This site on glutamyl-tRNA amidotransferase from Planctomycetota asked a binder to cover exposed hydrophobic side chains while accommodating the charges around them. One stretch of its helical surface was rich in arginine and lysine, another in glutamate.

Target sequence: MKERITKELKDAMRSRDKRRVSVLRMLLADIINVEKSGKDFKPIDVVRGYAKKLKKTIEEYERLQIQAEIDSCNEELKIVEEFLPKQMSDEELAKVVAELLESEKPGDIGSAMKIVMGKYKDVADGRKVQALVKEMFSKGIA

Starting binder, a 77-residue minibinder with two helices: GKESKEAKRARIRRLAEEGFEWYRKEFPKQLRAHEEVFEKSGPERLEELARALRLFLSRFLASFLAFIRALIEEAAQ

Co-folded model of the target and the binder:
């Protein structure tokens, strides 16, 4: 991960892609900071954390309708997501969550979240999963 | 490789100039976008706008400091 980001940063500098250079520098700096902390870590989890924070930032700007920030952050997110595995579509996620709740029959939302995220954490957005689980419990699928 | 001292100085100068140019363009643009929202929304949304401005400034500062660190590292090679 760190080596790939470093290589792509050098490529972006040569092509003078200023936005891509800025994003890759930020990712690399975050990885280096965690590395220097001496904690065990996976570089992909740093990238996931960055993407998660960026999605929260986009939501904040969407509520305020600050279009320039929405556009800028979405362009950054596209670059960051090049380093992450593809996520389930909303339709696919709803299907697998419904199947898991039917087969496992958890008694509460917390147990349901543990089951779903234990199986799909790498390809599923926890906020979307929580919304689906809450909706299914409130509609009396339990 | 075997880059001369003068070539290295020129490269670092070019990287700095391009980076400052980008930040010089982006900061006023992003700040103006926040001003426009304030003009439309009025004072009842001021706390939300203040949070958005803190978020913008925090992200801008982190980006700018990463750029400065990168220049320092290039100079030290």
């Amino acid at each position: 991960m760190k080596e790939r980001i470093t290589k792509e940063l050098k490529d972006a500098m040569r092509s003078r892609d200023k936005r891509r250079v800025s994003v890759l520098r930020m990712l690399l700096a975050d990885i280096i900071n965690v590395e220097k902390s001496g904690k065990d870590f996976k570089p992909i989890d740093v990238v996931r954390g960055y993407a998660k924070k960026l999605k929260k930032t986009i939501e904040e700007y969407e509520r305020l309708q600050i279009q320039a920030e929405i556009d800028s952050c979405n362009e950054e997110l596209k670059i960051v997501e090049e380093f992450l595995p593809k996520q389930m579509s909303d339709e696919e996620l709803a299907k697998v969550v419904a199947e898991l709740l039917e087969s496992e029959k958890p008694g509460d939302i917390g147990s349901a979240m543990k089951i779903v995220m234990g199986k799909y954490k790498d390809v599923a957005d926890g906020r979307k999963v929580q919304a689906l689980v809450k909706e299914m419990f409130s509609k009396g699928i339990a | 490789g075997k880059e001369s001292k003068e070539a290295k100085r020129a490269r670092i100068r070019r990287l700095a100039e391009e980076g400052f140019e980008w930040y010089r363009k982006e900061f006023p643009k992003q700040l103006r976008a926040h001003e426009e929202v304030f003009e439309k929304s009025g004072p009842e949304r001021l706390e939300e706008l203040a949070r958005a401005l803190r978020l913008f400034l925090s992200r801008f500062l982190a980006s700018f400091l990463a750029f400065i660190r990168a220049l320092i590292e290039e100079a030290a090679q």

All structures and binding changes described here were computed, not observed. Mutations were made in the binder, and three-letter names denote target residues unless marked otherwise.

## Step 1: positions 22 and 59

Tryptophan 22 to lysine replaced a ring lying against Lys18 and Arg19, and arginine 59 to valine replaced a side chain that touched Thr57 and paired with Glu76. The variant was a far weaker predicted binder than the starting design, the first incumbent. It could not be placed reliably, but a lost salt bridge and a lysine facing positive charges were both plausible costs.

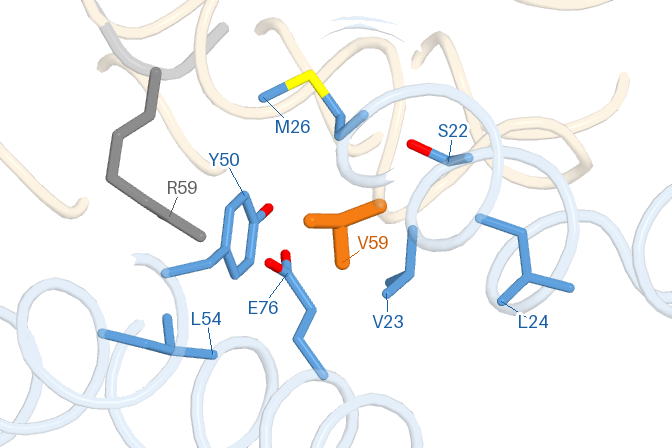
Arginine 59 to valine is overlaid on the earlier pose near Leu54 and Glu76, with the old side chain gray, the new orange and target residues blue. Only one of the repeated predictions is pictured each time, with dashes for its possible hydrogen bonds; only those that persist from model to model count as bonds in the text.

## Step 2: positions 14 and 59

Arginine 14 to leucine removed a like charge near Arg16, while arginine 59 to isoleucine removed Glu76's partner. Modelled binding was looser than the incumbent's. The pose was uncertain, though losing the salt bridge may have outweighed any relief from repulsion.

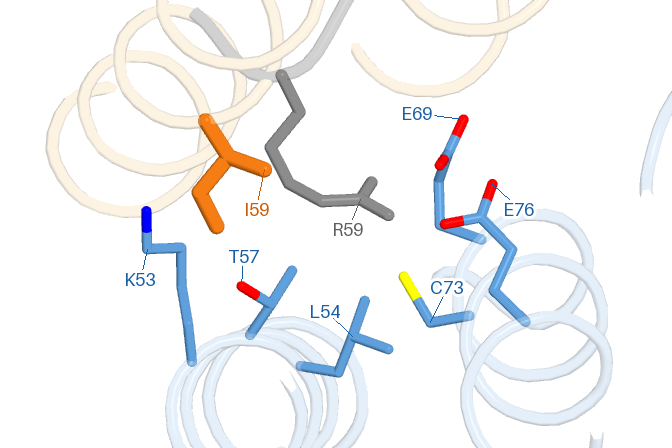
Arginine 59 to isoleucine is shown near Thr57 and Glu76.

## Step 3: positions 34, 62 and 63

Histidine 34 to methionine altered a contact with Tyr61, Ile66 and Glu69. Alanine 62 to isoleucine and serine 63 to tyrosine enlarged residues touching Met26, the serine also having hydrogen-bonded to Ser22. The complex was predicted to be far less stable. Without a dependable pose, crowding at Met26 remained a guess.

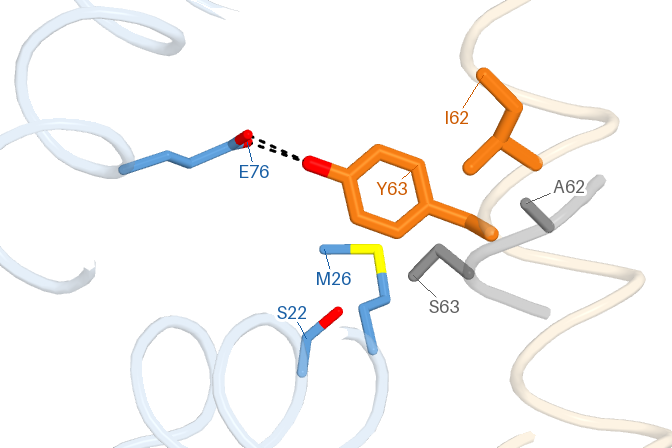
Serine 63 to tyrosine and alanine 62 to isoleucine appear with Ser22 and Met26.

## Step 4: positions 15 and 67

Leucine 15 to tyrosine changed a residue resting on Met13, and phenylalanine 67 to valine one grazing Arg25. The variant was expected to bind worse. No trustworthy pose emerged to explain why.

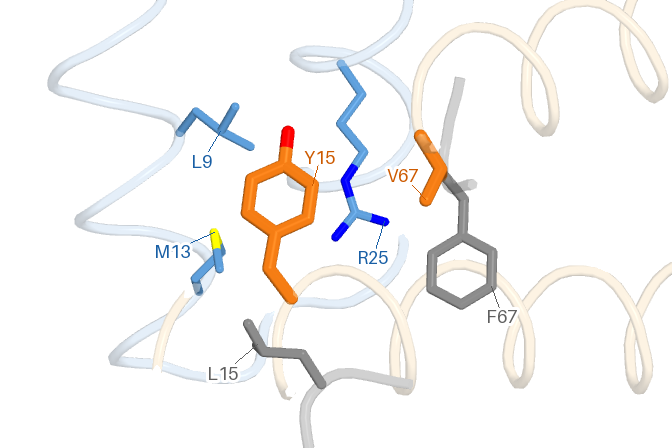
Leucine 15 to tyrosine and phenylalanine 67 to valine appear with Met13 and Arg25.

## Step 5: positions 14, 52 and 62

This step combined arginine 14 to aspartate near Arg16, alanine 52 to phenylalanine against Tyr61, and alanine 62 to valine against Met26. Computed affinity fell sharply. Placement was unreliable, but a bulky ring may not have fitted where the binder's backbone had hydrogen-bonded to Tyr61.

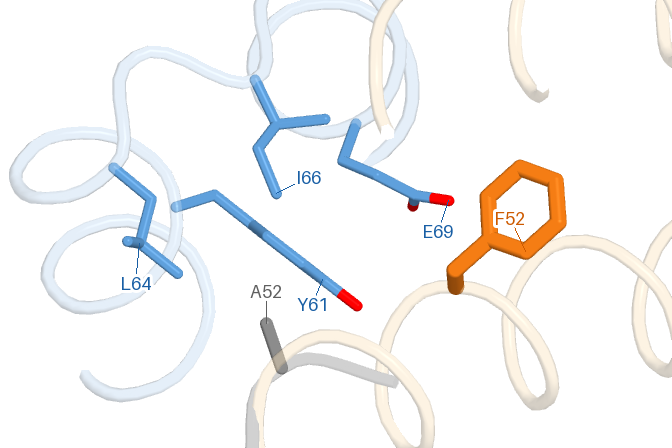
Alanine 52 to phenylalanine is overlaid on the earlier pose near Tyr61 and Leu64.

## Step 6: positions 7 and 18

Alanine 7 to glutamate changed a residue without steady target contact, and glutamate 18 to arginine reversed a charge paired with Arg16. Together they made for a far better predicted binder, which became the incumbent. The new arginine faced Arg16's like charge and the glutamate found no partner, so their contacts did not explain the gain. Elsewhere, packing shifted: binder Leu15 gained Arg16, and binder Ala66 took over Met26 from binder Ala62.

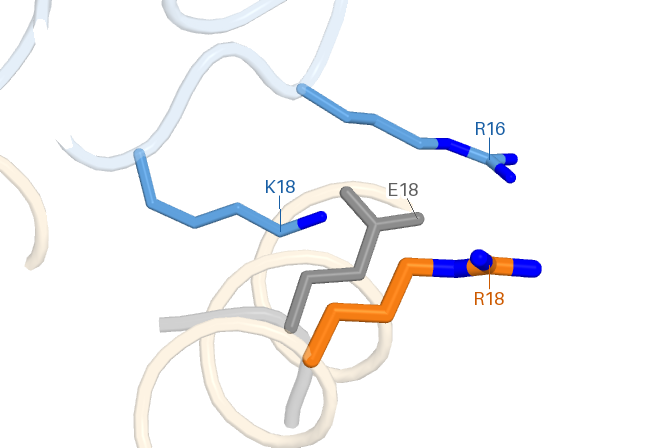
Glutamate 18 to arginine appears near Arg16 and Lys18, with the old binder overlaid on the new pose.

## Step 7: positions 18, 30 and 32

Arginine 18 to glutamate restored the acid beside Arg16. Glutamine 30 to arginine replaced a residue brushing Ala68, Glu69 and Ser72, and arginine 32 to lysine lay outside the interface. The variant was a stronger predicted binder and became the incumbent, retaining glutamate 7.

Binder Glu18 now formed salt bridges with Arg16 and Lys18, while binder Arg30 paired with Glu69 and hydrogen-bonded to Ser72. Binder Glu3 also paired with target Arg14. Matching charges along the first helix probably helped, though no mutation was isolated.

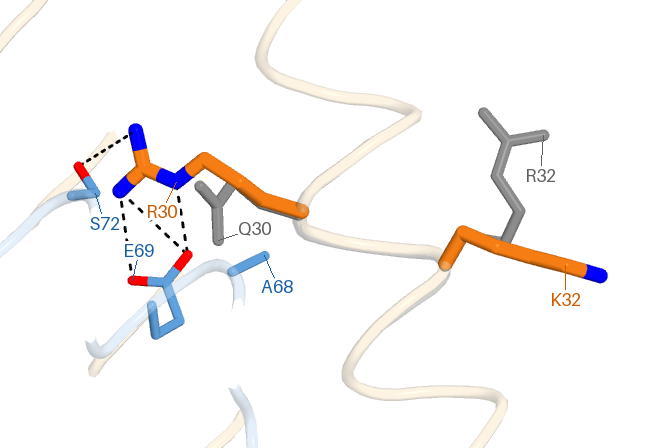
Glutamine 30 to arginine and arginine 32 to lysine appear with Glu69 and Ser72.

## Step 8: positions 49, 50 and 66

Leucine 49 to alanine trimmed a contact with Leu64, alanine 50 to lysine lay off the interface, and alanine 66 to leucine enlarged a residue against Ser22, Arg25 and Met26. Modelled binding was about as tight, and the incumbent stayed. The new leucine kept Arg25 and Met26, suggesting room for modest bulk, while alanine 49 only skimmed Leu64.

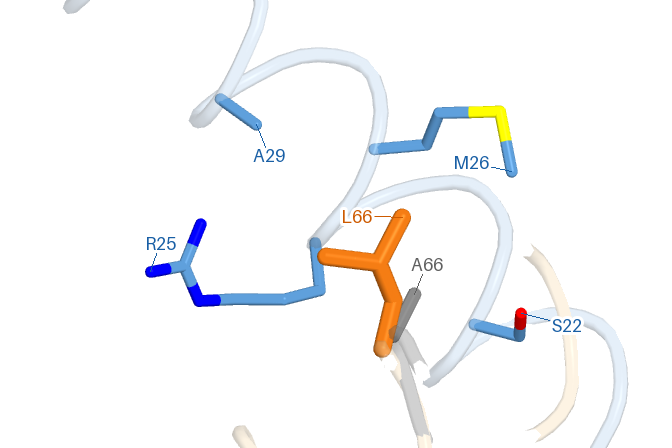
Alanine 66 to leucine is shown among Ser22, Arg25 and Met26.

## Step 9: positions 56, 70 and 77

The mutations were phenylalanine 56 to valine at Tyr61 and Glu69, alanine 70 to methionine at Met13 and Arg25, and glutamine 77 to glutamate at a hydrogen bond with Lys10. The predicted complex was much less stable. Its geometry was unresolved, leaving lost aromatic packing and crowding by methionine as possibilities.

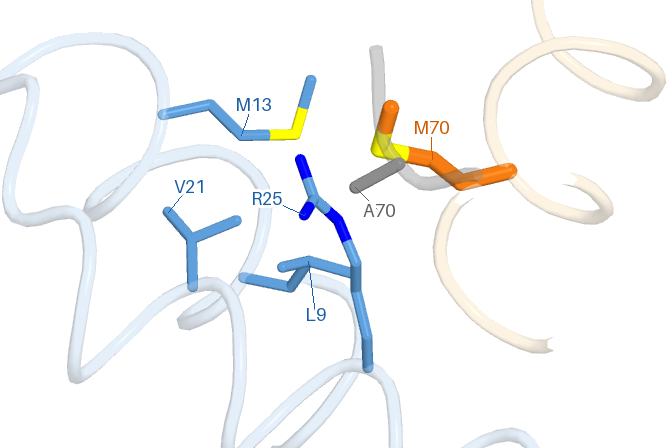
Alanine 70 to methionine is shown near Met13 and Arg25.

## Step 10: positions 18, 30 and 45

Glutamate 18 to arginine and arginine 30 to glutamine replaced the partners of Arg16, Lys18 and Glu69, while arginine 45 to leucine changed a residue grazing Arg63 and Leu64. The variant was expected to bind far worse. Glutamine hydrogen-bonded to the backbone of Ala68 and Glu69, but the salt bridges from positions 18 and 30 were gone, the likely cost.

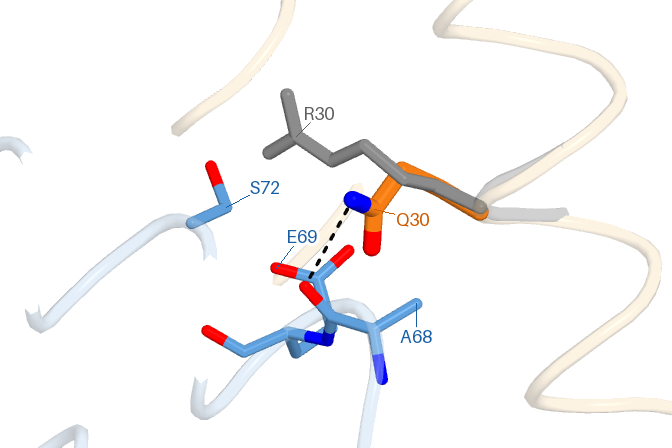
Arginine 30 to glutamine appears with Ala68, Glu69 and Ser72.

## Step 11: positions 48, 55 and 66

Glutamate 48 to isoleucine removed Arg63's salt-bridge partner, alongside leucine 55 to methionine at Tyr61 and alanine 66 to aspartate at Ser22, Arg25 and Met26. Computed affinity dropped steeply. Isoleucine still touched Arg63, methionine moved to Thr57, and aspartate kept only Arg25, without pairing. The lost bridge and a charge beside hydrophobic Met26 may both have hurt.

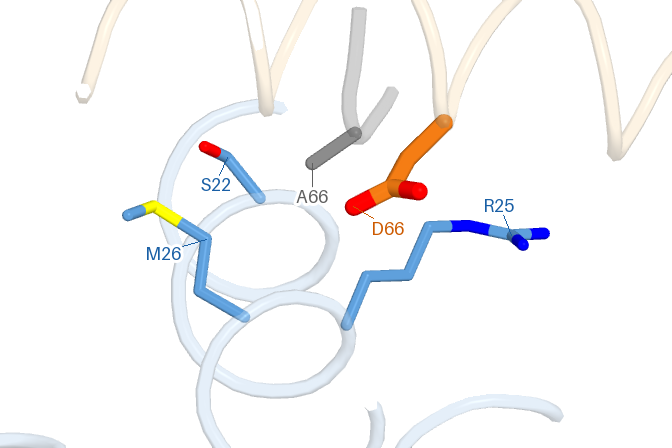
Alanine 66 to aspartate is shown among Ser22, Arg25 and Met26.

## Step 12: positions 15 and 67

Leucine 15 to glutamate replaced a residue covering Met13, Arg16 and Lys18, and phenylalanine 67 to serine one covering Lys18 and Val21. They made for a far worse predicted binder. Glutamate hardly reached Met13, and serine's hydrogen bond to Arg25 apparently could not replace hydrophobic packing.

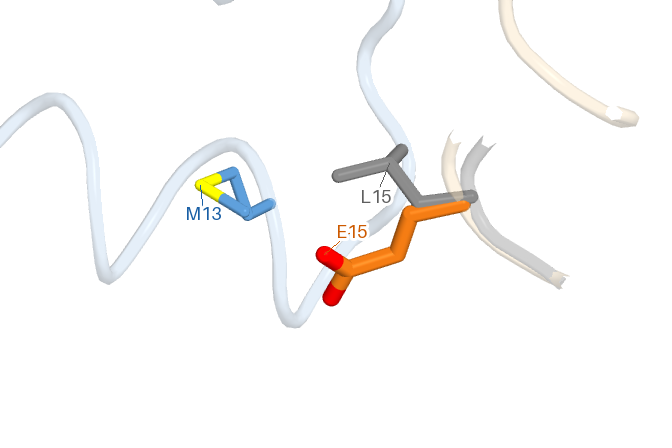
Leucine 15 to glutamate appears near Met13, with the old binder overlaid on the new pose.

## Step 13: positions 59 and 67

Arginine 59 to leucine removed Glu76's partner, and phenylalanine 67 to leucine the ring against Lys18 and Val21. The variant was a much weaker predicted binder. The pose shifted, putting leucine 59 against Tyr50, Lys53 and Thr57 and leucine 67 against Arg25. Binder Arg30 picked up Glu76, seemingly without making up for the original anchors.

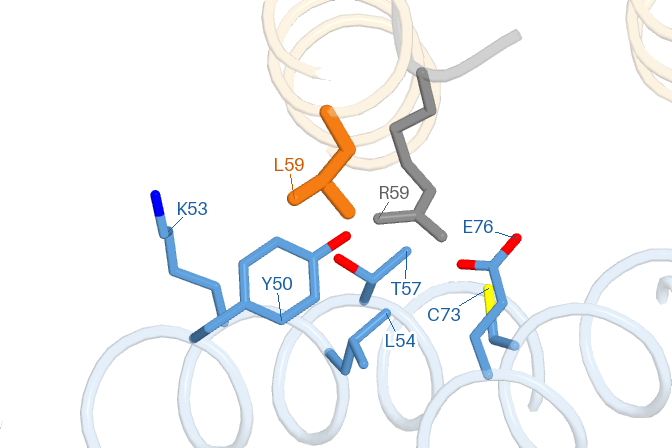
Arginine 59 to leucine appears with Tyr50, Lys53, Thr57 and Glu76.

## Step 14: positions 15 and 66

Leucine 15 to arginine altered the contact with Met13, Arg16 and Lys18, and alanine 66 to isoleucine that with Ser22, Arg25 and Met26. Modelled binding was looser. Arginine kept only Met13, perhaps repelled by its basic neighbours, while isoleucine reached Ala29 but lost Ser22.

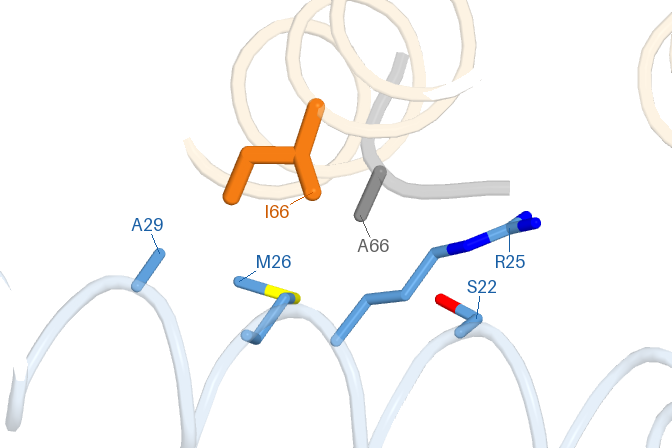
Alanine 66 to isoleucine appears with Ser22, Arg25, Met26 and Ala29.

## Step 15: positions 18 and 74

Glutamate 18 to arginine reversed the charge bridging Arg16 and Lys18, and glutamate 74 to aspartate shortened a residue touching Met13. The predicted complex was far less stable. Aspartate kept Met13, whereas arginine traded salt bridges for repulsion near Arg16. That likely contributed, but the same reversal accompanied step 6's gain, so its effect may depend on context.

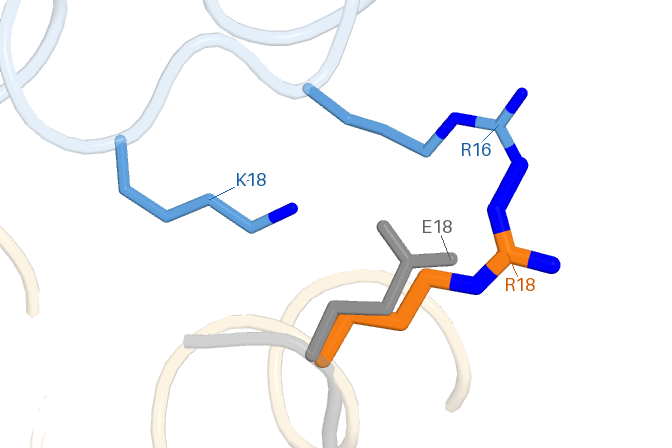
Glutamate 18 to arginine is shown beside Arg16 and Lys18.

## Step 16: positions 14, 66 and 70

Arginine 14 to glutamine, beside Arg16, joined alanine 66 to tyrosine and alanine 70 to tyrosine, over the patch of Met13, Ser22, Arg25 and Met26. The variant was expected to bind much worse. Glutamine made no steady contact, tyrosine 66 exchanged Ser22 for Ala29, and tyrosine 70 kept only Met13. The rings may have held the helices apart.

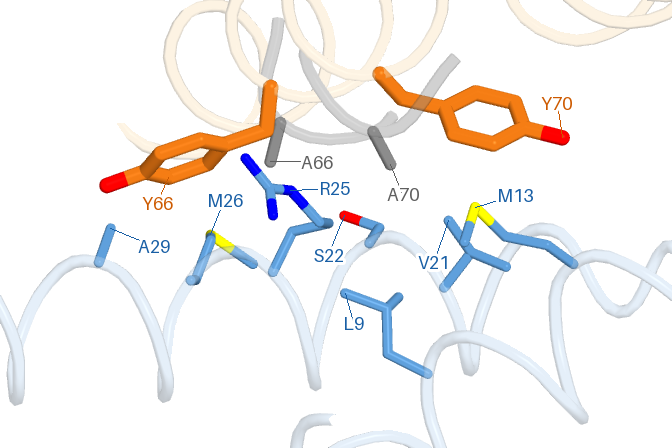
Alanine 66 to tyrosine and alanine 70 to tyrosine appear with Met13, Arg25 and Met26.

## Step 17: positions 67, 70 and 74

This step combined phenylalanine 67 to glutamate at Lys18 and Val21, alanine 70 to tyrosine at Met13 and Arg25, and glutamate 74 to arginine at Met13. Computed affinity fell greatly. Glutamate paired with Lys18 and Arg25, tyrosine kept its neighbours, and arginine lost contact. New salt bridges apparently did not offset lost packing or added bulk.

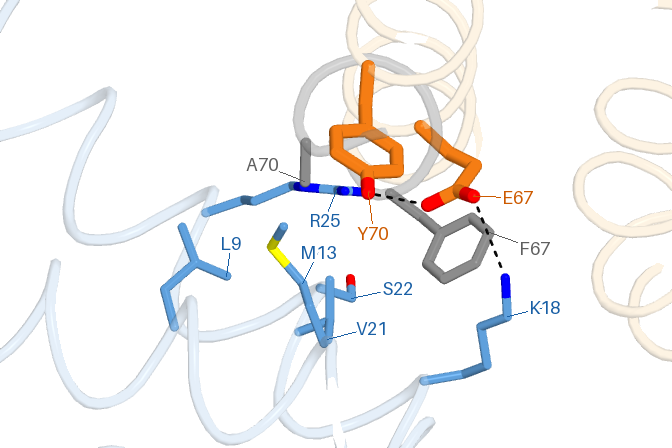
Alanine 70 to tyrosine and phenylalanine 67 to glutamate appear with Met13, Lys18 and Arg25.

## What the predictions favored

The best design came from step 7 and was predicted to bind far better than the start. It carried alanine 7 to glutamate, glutamine 30 to arginine and arginine 32 to lysine.

Final sequence: GKESKEEKRARIRRLAEEGFEWYRKEFPKRLKAHEEVFEKSGPERLEELARALRLFLSRFLASFLAFIRALIEEAAQ

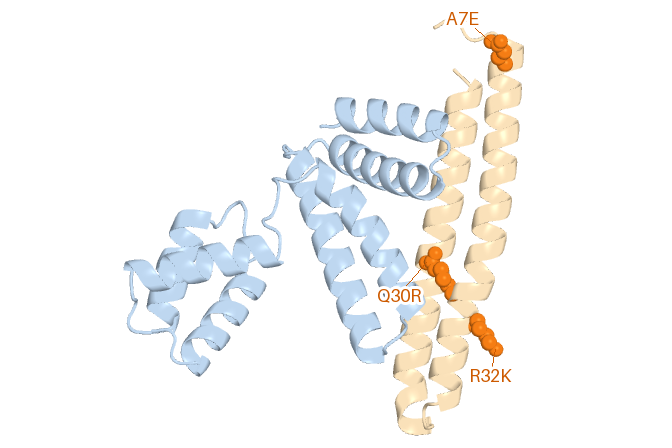
The final complex shows the target in pale blue and the binder in pale orange, with side chains that differ from the start as orange spheres.

Because mutations always came in groups, preferences at single positions remained inferences. The predictions favored binder arginines at 30 and 59, facing Glu69 and Glu76, and less consistently a glutamate at 18, facing Arg16 and Lys18. They favored hydrophobic cover from binder Leu15 over Met13 and binder Phe67 over Lys18 and Val21, with binder Trp22, His34 and Phe56 left in place.

Where the second helix approached the target closely, they favored small side chains: binder Ala52, Ala62, Ser63, Ala66 and Ala70, although leucine appeared tolerable at 66. They disfavored aromatic bulk at those positions, aliphatic replacements at 59, and charges at 15, 66 or 67, even when a new salt bridge formed.